Antibody design against a BACON domain-containing protein from Deinococcus ruber

This site offers an antibody little charge to pair with and few large side chains to grip. It consists of short strands rich in serine, threonine, glutamine and leucine, bordered by glycine-rich loops that leave backbone exposed. A binder has to fit closely against these small residues while satisfying the polar groups it covers. The target is a BACON domain-containing protein from Deinococcus ruber, possibly a single domain of it. All structures and binding effects here come from computation alone, not from measurement.

Target sequence: MPKQLSIQDAGGQPLASFDFGEVLPGTSSSNKALLITNTGDADIAAVSAWIEQTSIADGELKVTVGGVTITSTDQASATALGSLAVGVSLTGQAWFSVPADSVGVPVDTGMLRLRGV

Starting antibody Fv: VH: EVQLVESGPSLVKPSQTLSLTCSVTGDSITSDNWNWIRKFPGNKLEFMGYIFLGGSTIYKPSLKSRISITRDTSKNQYFLQLNSVTAEDTATYYCARTPVEGPDLAFAMDYWGQGTSVTVSS VL: DIQMTQTTSSLSASLGDGITISCRASQDISDFLNWYQQKPDGTVKLLIYYSDKLASGVPSRFSGSGSGTDYSLTISNLEQEDIATYFCQQAVRFPWTFGGGTKLEIK

Predicted complex (target, then binder):
Amino acid sequence: MPKQLSIQDAGGQPLASFDFGEVLPGTSSSNKALLITNTGDADIAAVSAWIEQTSIADGELKVTVGGVTITSTDQASATALGSLAVGVSLTGQAWFSVPADSVGVPVDTGMLRLRGV
Amino acid sequence: EVQLVESGPSLVKPSQTLSLTCSVTGDSITSDNWNWIRKFPGNKLEFMGYIFLGGSTIYKPSLKSRISITRDTSKNQYFLQLNSVTAEDTATYYCARTPVEGPDLAFAMDYWGQGTSVTVSS
Amino acid sequence: DIQMTQTTSSLSASLGDGITISCRASQDISDFLNWYQQKPDGTVKLLIYYSDKLASGVPSRFSGSGSGTDYSLTISNLEQEDIATYFCQQAVRFPWTFGGGTKLEIK
Repeated sequence: MPKQLSIQDAGGQPLASFDFGEVLPGTSSSNKALLITNTGDADIAAVSAWIEQTSIADGELKVTVGGVTITSTDQASATALGSLAVGVSLTGQAWFSVPADSVGVPVDTGMLRLRGV
Repeated sequence: EVQLVESGPSLVKPSQTLSLTCSVTGDSITSDNWNWIRKFPGNKLEFMGYIFLGGSTIYKPSLKSRISITRDTSKNQYFLQLNSVTAEDTATYYCARTPVEGPDLAFAMDYWGQGTSVTVSS
Repeated sequence: DIQMTQTTSSLSASLGDGITISCRASQDISDFLNWYQQKPDGTVKLLIYYSDKLASGVPSRFSGSGSGTDYSLTISNLEQEDIATYFCQQAVRFPWTFGGGTKLEIK
């Protein structure tokens, strides 16, 4: 098995998405836990992450991983998360925040992206 | 009320396999995550690994070549096997639960067994 | 691995006093810090999770605080049953790691 990253929920199941429900302007959702695990058979020398947001004005996906807040929005400025040995996990939390001056939208999304080398 | 009870031998010879059982009541082992921790002489705690509610496992990397955590869902038990033990594996071994739901999900161990003392000696 | 340090290995205090136990991580753990109490009989109990959240059934005289790398457990109005060893534990990067413990004695 080559280098492989998995995003998992707190129960260790592969995670494709979170639904944060309705989040009113000026509030944040509850936190949801995640794990980022090296599920391959080779160590990953550097993990990086960024968040692709659909609109910050309508809401913002927020993520911390391994003690680090993910502030970058593109791969070129990706947030470094360090190395990740085989079978090691980083703990993370995700939530959604809506600015107080948001007009509200029926659906807003963000996407956590990972890269390992 | 969730209760965990460790059982197994108190003395194991070097190079043998240490096998322990954690018996769980008050919760299903398929509903939460289940851990093995040990405490060495001198009060040092070491996290060894855990089994997720779905049956997959994560092990401390330094132990991964020697450790196995398995379960029997029909008996509501999970197990530790540690191969090729040495005197350095002498410790008190604990099983513990990590709940998978809660607002901040800090991967805390909210219920622990009483612990079982294991000596590795010839 | 993340190293967790409790520089004070033992404390002695009087009934009714308040005490603070410190825990430092070798890197930022973003509040993924849990506190455990181990009584002399060996029983272990979760006191605080996620830095400052009180576990179920734990008296409010226990509180947690801190951020980044520096965390504290405060016990007010000490009672006899608080004689125990207290451990911190990080849960940000597996393997989870524990501090060396702080033993509390009541004089």

Residues are numbered sequentially along each chain, not by an antibody scheme. At the start, the heavy chain covers the target's Ala10 to Gly12 loop and nearby Ala33 and Leu35, while the light chain lies along the target's Ser89 to Gln93 strand and reaches Gly66 and Gly67. Each candidate is made from the working design, the best so far, and compared with it.

The first candidate has arginine in place of both heavy-chain Phe52 and Leu53, and isoleucine in place of light-chain Phe94. Grafting these onto the working design is predicted to loosen its grip. Both heavy-chain residues, in CDR-H2, originally rest against the target's Gly11, with Phe52 also covering Gly12 and Leu35, and light-chain Phe94 shares a backbone hydrogen bond with the target's Ser89. The variant has no reliable pose, so its contacts are unknown, and it is dropped.

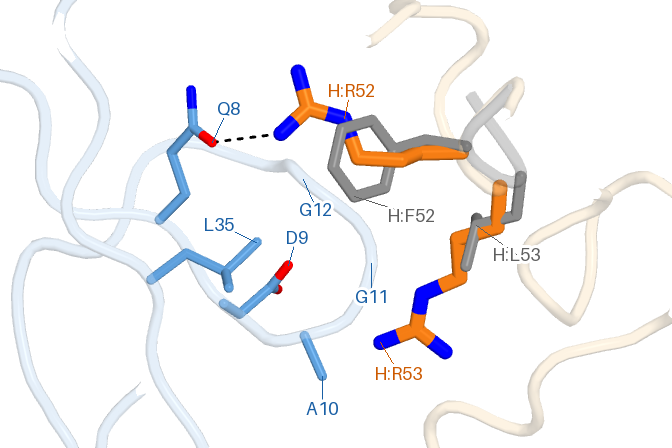
Arginine in place of heavy-chain Phe52 and Leu53 near the target's Gln8 to Gly12 and Leu35, with old side chains gray, new ones orange and target residues blue. These views use one predicted model apiece and draw its polar contacts as dashes; some don't hold up in repeat predictions, and the text doesn't count them.

Given leucine in place of heavy-chain Ile58, tyrosine in place of heavy-chain Pro103 and phenylalanine in place of light-chain Ala91, the model expects essentially unaltered binding. Either residue at 58 only grazes the target, and Tyr103 makes no lasting contact. Position 91 bonds to the target's Thr91 through its backbone, which may explain why a larger side chain is tolerated. The working design stays.

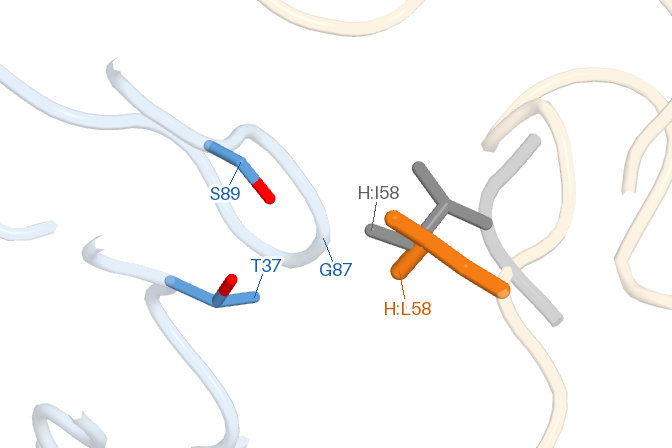
Leucine in place of heavy-chain Ile58, with the target's Thr37, Gly87 and Ser89.

When introduced together, arginine in place of heavy-chain Phe52 and leucine in place of heavy-chain Ile58 are predicted to impair binding severely. No dependable pose emerges, and the pair is discarded. Since Leu58 was tolerated in the previous candidate, losing the aromatic ring over the target's Gly11, Gly12 and Leu35 is the likelier cause in this setting.

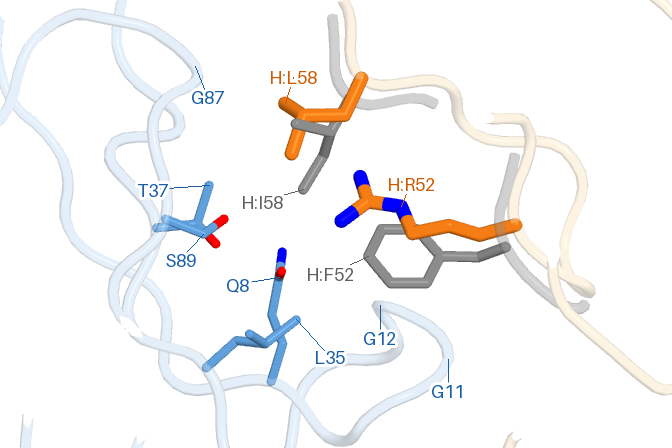
Arginine in place of heavy-chain Phe52 and leucine in place of Ile58, with the target's Gln8, Gly11, Gly12, Leu35 and Ser89.

With isoleucine in place of heavy-chain Leu105 and threonine in place of light-chain Tyr50, the modelled grip loosens. Leu105 has no steady contact to lose, but Tyr50, in CDR-L2, hydrogen-bonds to the target's Gln93, and threonine is probably too short to do so. The variant's pose is too uncertain to confirm this, and neither mutation is kept.

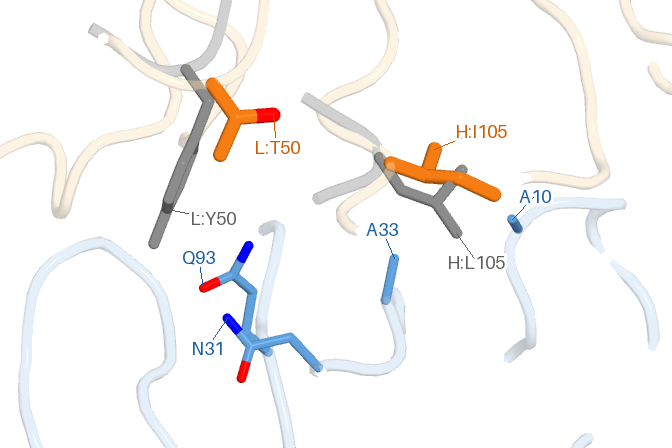
Isoleucine in place of heavy-chain Leu105 and threonine in place of light-chain Tyr50, with the target's Asn31, Ala33 and Gln93.

Grafting on isoleucine in place of light-chain Asp28 and tyrosine in place of light-chain Val92 loosens the predicted grip greatly. Asp28 does not engage the target, whereas Val92, in CDR-L3, sits against the target's Gly66 and bonds backbone to backbone with its Thr91. A tyrosine ring may not fit there, though the variant gives no trustworthy pose to check. It is set aside.

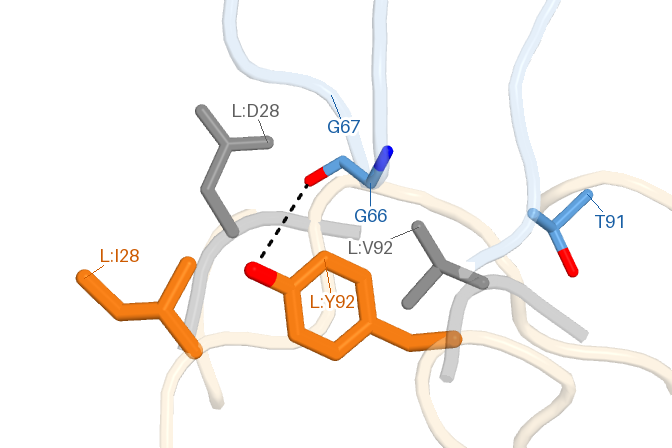
Tyrosine in place of light-chain Val92 and isoleucine in place of Asp28, with the target's Gly66, Gly67 and Thr91.

Given arginine in place of heavy-chain Phe52, alanine in place of heavy-chain Gly54 and isoleucine in place of light-chain Phe94, the model expects improved binding. Arg52 gives up the target's Leu35 but still covers Gly11 and Gly12, and adds a hydrogen bond to Gln8. Where Gly54 hardly met the target, Ala54 lies against its Gly12 and Gln13, and the backbones of heavy-chain 53 and 54 now bond to its Gly11. Ile94 keeps the backbone bond to the target's Ser89 and also touches Thr91, while light-chain Pro95 settles against the target's Val88.

Arg52 and Ile94 also appear in the first candidate, so their effect evidently depends on their neighbors. Ala54 may help seat CDR-H2 on the target's loop, but it is never tested alone. All three mutations enter the working design.

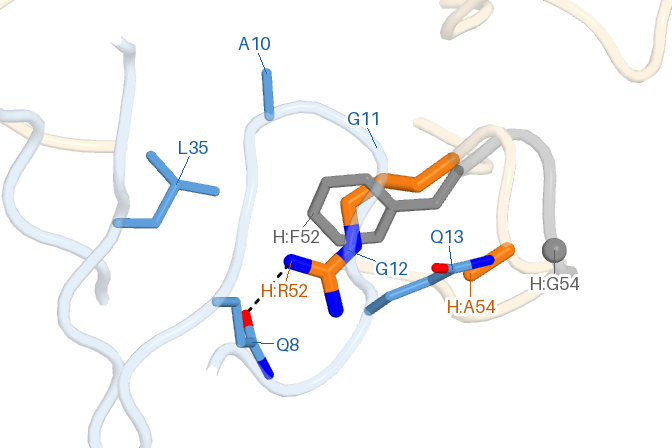
Arginine in place of heavy-chain Phe52 and alanine in place of Gly54, with the target's Gln8, Gly11, Gly12, Gln13 and Leu35.

In this binder, aspartate in place of light-chain Ser30 and glutamate in place of light-chain Pro95 are predicted to impair binding. Asp30 touches the target's Thr64 and Gly67 but lacks the serine's hydrogen bond to the Gly67 backbone, and Glu95 all but loses the target's Val88. Placing carboxylates against an uncharged surface plausibly costs more than it returns. Neither is retained.

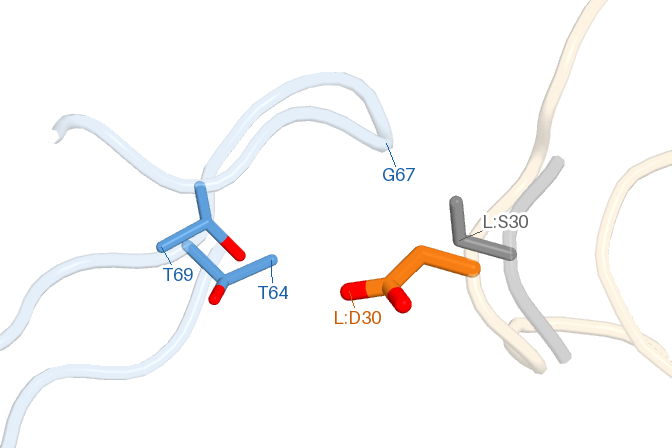
Aspartate in place of light-chain Ser30, with the target's Thr64, Gly67 and Thr69.

The predicted grip of the variant with serine in place of heavy-chain Pro103 and glutamine in place of heavy-chain Phe107 loosens sharply. In the working design these CDR-H3 residues supply nonpolar packing, Pro103 against the target's Asn31 to Ala33 and Gln93, and Phe107 against its Ala33 and Thr91. Polar replacements presumably fill that space poorly. The model cannot place the variant with confidence, and it is dropped.

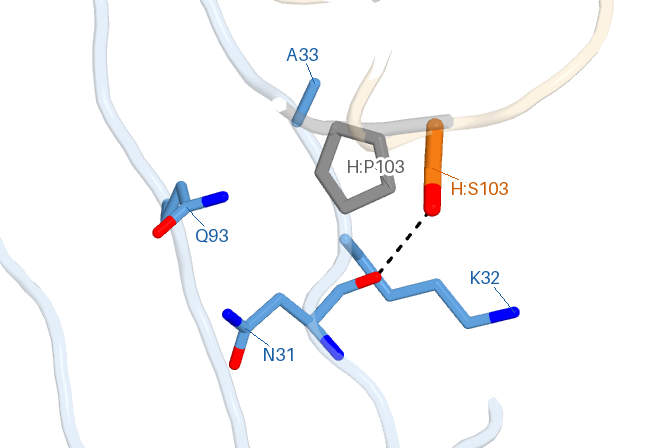
Serine in place of heavy-chain Pro103, with the target's Asn31, Lys32, Ala33 and Gln93.

Grafting on glycine in place of heavy-chain Ser56 and isoleucine in place of light-chain Val92 is computed to loosen the grip greatly. Ile92 keeps the backbone bonds to the target's Thr91 and adds Gly67 to its contact with Gly66. Gly56 loses a faint contact with the target's Gly12, and heavy-chain Ala54 slips off that residue too. These small shifts do not explain so large a drop. The working design is unchanged.

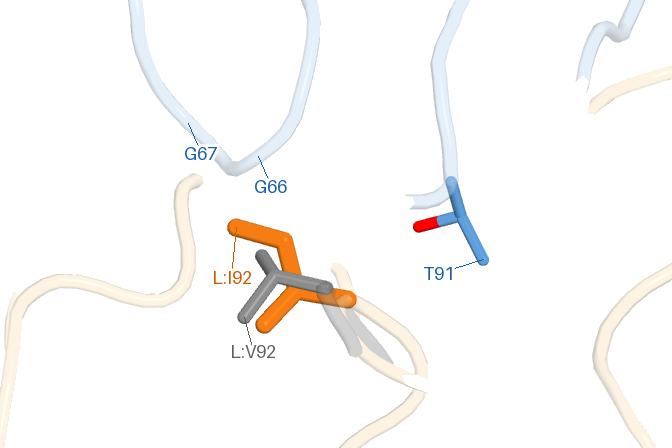
Isoleucine in place of light-chain Val92, with the target's Gly66, Gly67 and Thr91.

Given phenylalanine in place of heavy-chain Pro103 and methionine in place of light-chain Ile94, the model expects diminished binding. Phe103 retains the proline's contacts except the target's Lys32, and Met94 holds the target's Ser89 but not Thr91. Heavy-chain Asp104 and light-chain Phe32 both lose the target's Gln93, and light-chain Pro95 leaves its Val88. Minor gains elsewhere apparently do not compensate, and the pair is not kept.

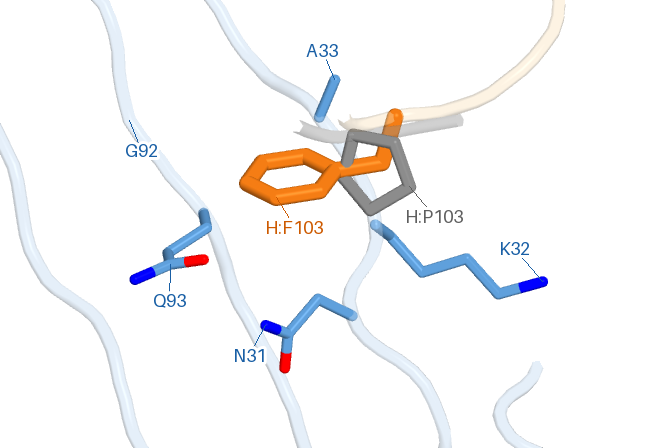
Phenylalanine in place of heavy-chain Pro103, with the target's Asn31, Lys32, Ala33 and Gln93.

When introduced together, histidine in place of heavy-chain Ile58, threonine in place of heavy-chain Asp104 and valine in place of light-chain Arg93 are predicted to impair binding severely. Ile58 is peripheral, but Asp104 hydrogen-bonds to the target's Gln93, and Arg93 stretches across the target's Val88 and Leu90 to bond with the Ser83 backbone. Valine has neither that reach nor a side-chain donor. Without a credible pose the loss cannot be apportioned, and the candidate is discarded.

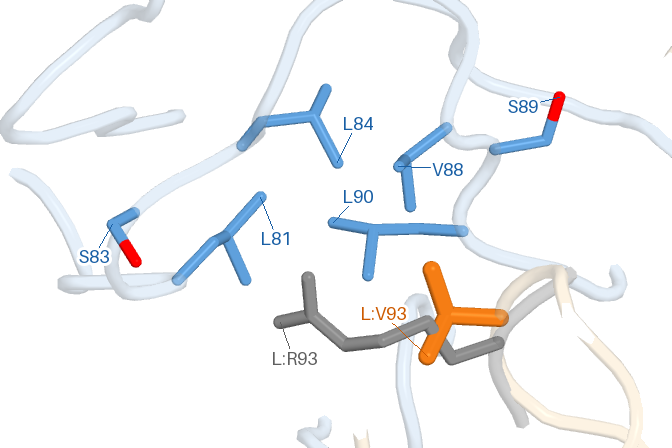
Valine in place of light-chain Arg93, laid onto the working design's pose, with the target's Ser83, Val88 and Leu90.

With tyrosine in place of heavy-chain Ala54, serine in place of heavy-chain Phe107 and glutamine in place of light-chain Val92, the modelled grip loosens drastically. The original residues meet the target at its Gly11 loop, at Ala33 and at Gly66, respectively. Added bulk at 54 or 92, or the missing ring at 107, could each be responsible, and no reliable pose tells them apart. None is carried forward.

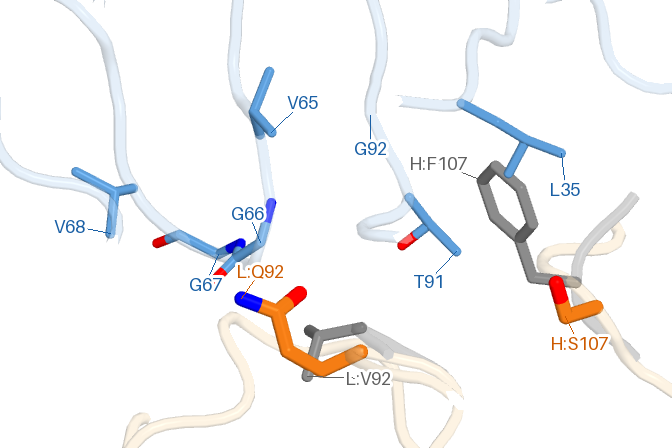
Glutamine in place of light-chain Val92 and serine in place of heavy-chain Phe107, laid onto the working design's pose, with the target's Leu35, Gly66, Gly67 and Thr91.

Grafting on lysine in place of heavy-chain Arg52 and alanine in place of light-chain Phe32 improves the predicted grip. Like arginine, Lys52 bonds to the target's Gln8 and lies over Gly11 and Gly12. Ala32 gives up the ring's contact with the target's Gln93, which gains a hydrogen bond from the backbone of heavy-chain Pro103, while light-chain Ser30 loses its bond to the target's Gly67. Removing the ring may leave CDR-H3 more room, though the contacts only partly explain the gain. Both mutations join the working design.

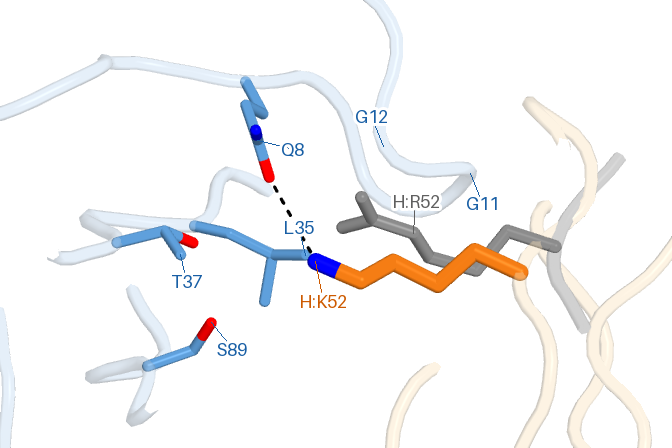
Lysine in place of heavy-chain Arg52, with the target's Gln8, Gly11, Gly12, Leu35 and Ser89.

Given serine in place of heavy-chain Tyr50 and arginine in place of heavy-chain Leu53, the model expects improved binding. Ser50 forfeits only a glancing contact with the target's Leu35. Arg53 keeps the leucine's backbone bond and packing at the target's Gly11 and adds a salt bridge to Asp9. That charge pairing is a plausible source of the gain, although Ser50 may contribute. Arg53 was also in the weaker first candidate, so it may need the surroundings it now has, such as Ala54. Both mutations are carried forward.

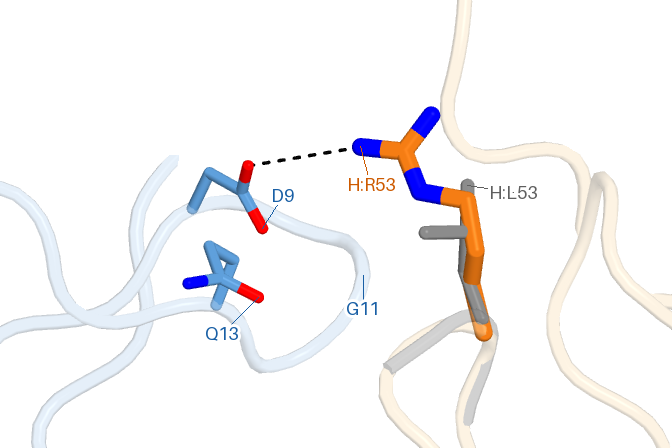
Arginine in place of heavy-chain Leu53, with the target's Asp9, Gly11 and Gln13.

In this binder, arginine in place of heavy-chain Lys52, proline in place of heavy-chain Val100 and phenylalanine in place of light-chain Ala91 have no appreciable predicted effect on binding. Lys52 by now bonds to the target's Ser89 as well as Gln8 and touches Leu35, whereas arginine keeps the Gln8 bond and shifts toward Gly12. Pro100 covers the target's Ala10 and Gly11 as valine does, and Phe91 preserves the backbone bond to the target's Thr91. Small gains and losses elsewhere seem to cancel, and the working design stands.

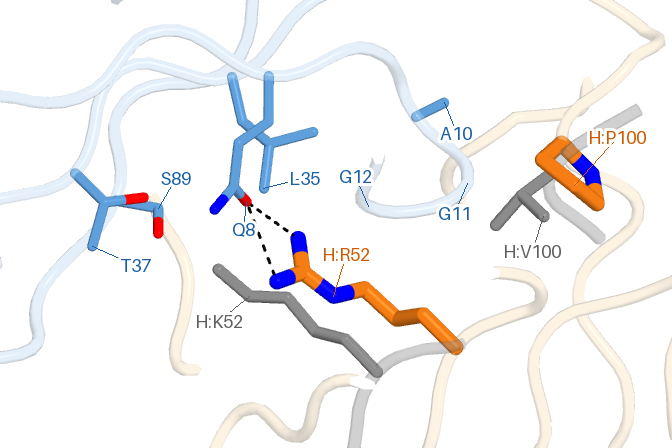
Arginine in place of heavy-chain Lys52 and proline in place of Val100, with the target's Gln8, Ala10, Gly11, Leu35 and Ser89.

The predicted grip of the variant with threonine in place of heavy-chain Phe107 and tyrosine in place of light-chain Arg93 loosens greatly. Phe107 now spans the target's Ala10, Ala33, Leu35 and Thr91, more than threonine could plausibly cover, and tyrosine is unlikely to reproduce the arginine's bond to the target's Ser83. The variant finds no convincing pose and is dropped.

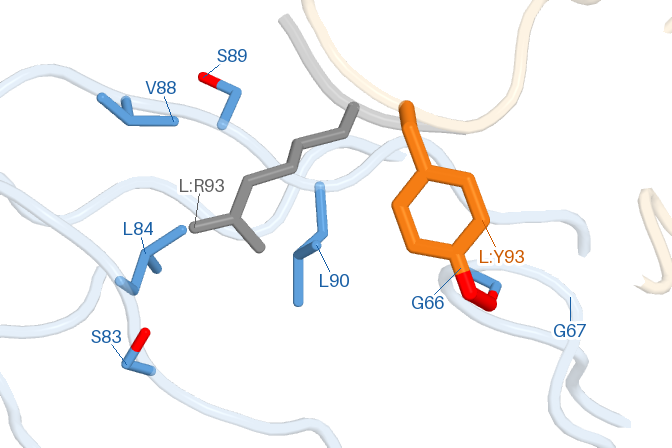
Tyrosine in place of light-chain Arg93, with the target's Ser83, Val88, Ser89 and Leu90.

Grafting on asparagine in place of light-chain Ser30, glycine in place of light-chain Arg93 and valine in place of light-chain Ile94 is predicted to loosen the grip. Asn30 touches the target's Gly67 as serine does. Gly93 loses the bond to the target's Ser83 and the packing on Val88 and Leu90, while Val94 keeps its backbone bond to the target's Ser89 but no longer packs there or on Thr91. The shorter side chains probably leave this strand poorly covered, and the candidate is not kept.

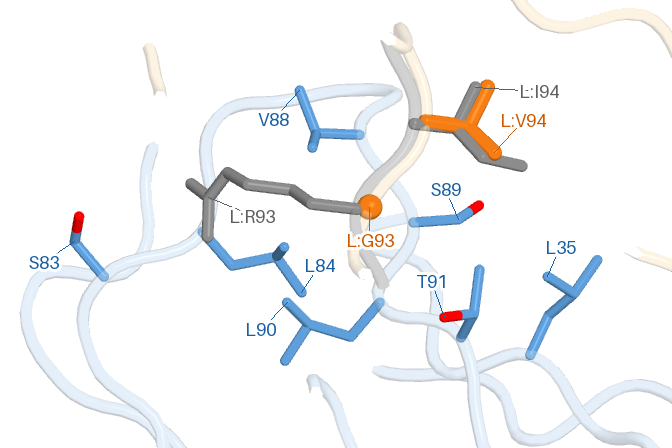
Glycine in place of light-chain Arg93 and valine in place of Ile94, with the target's Ser83 and Val88 to Thr91.

The best design overall is therefore the working design, which differs from the start by heavy-chain Ser50, Lys52, Arg53 and Ala54 and light-chain Ala32 and Ile94. It is predicted to bind far better than the starting antibody, with a confidently modelled interface.

Final design: VH: EVQLVESGPSLVKPSQTLSLTCSVTGDSITSDNWNWIRKFPGNKLEFMGSIKRAGSTIYKPSLKSRISITRDTSKNQYFLQLNSVTAEDTATYYCARTPVEGPDLAFAMDYWGQGTSVTVSS VL: DIQMTQTTSSLSASLGDGITISCRASQDISDALNWYQQKPDGTVKLLIYYSDKLASGVPSRFSGSGSGTDYSLTISNLEQEDIATYFCQQAVRIPWTFGGGTKLEIK

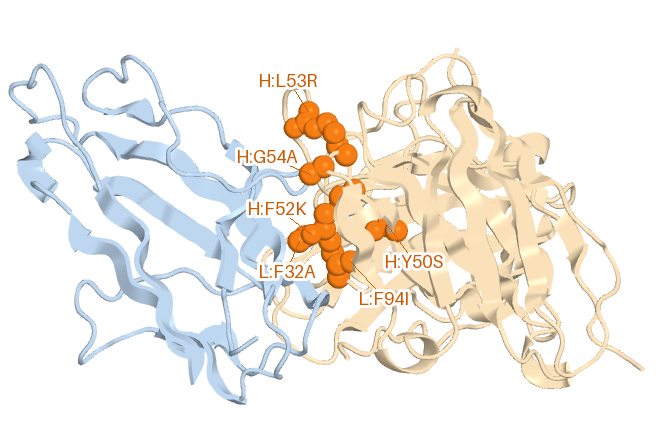
The whole final complex, with the target pale blue, the binder pale orange and the side chains that differ from the start as orange spheres.

Against this target, the predictions favor backbone hydrogen bonds supported by closely fitted side chains. At the target's Gln8 to Gln13 segment, they favor lysine or arginine at heavy-chain 52 to reach Gln8, arginine at 53 to pair with Asp9, and a small alanine at 54, alongside heavy-chain Asn33 bonding to the target's Ala10. These work as a set, since the arginines fare poorly in candidates that still have Gly54. In CDR-H3, they favor keeping Pro103 and the aromatic Phe107 over the target's Ala33, Leu35 and Thr91.

Along the target's Val88 to Thr91 strand, the predictions favor a compact valine at light-chain 92, a long hydrogen-bonding arginine at 93, isoleucine at 94 and proline at 95. Light-chain 91 accepts alanine or phenylalanine, and light-chain 32 needs no ring. They disfavor candidates with a smaller polar residue at heavy-chain 107, anything larger than valine at light-chain 92, any tested replacement of light-chain Arg93, or acidic residues at light-chain 30 and 95. Every mutation was tested with others, so these preferences are inferences from combinations.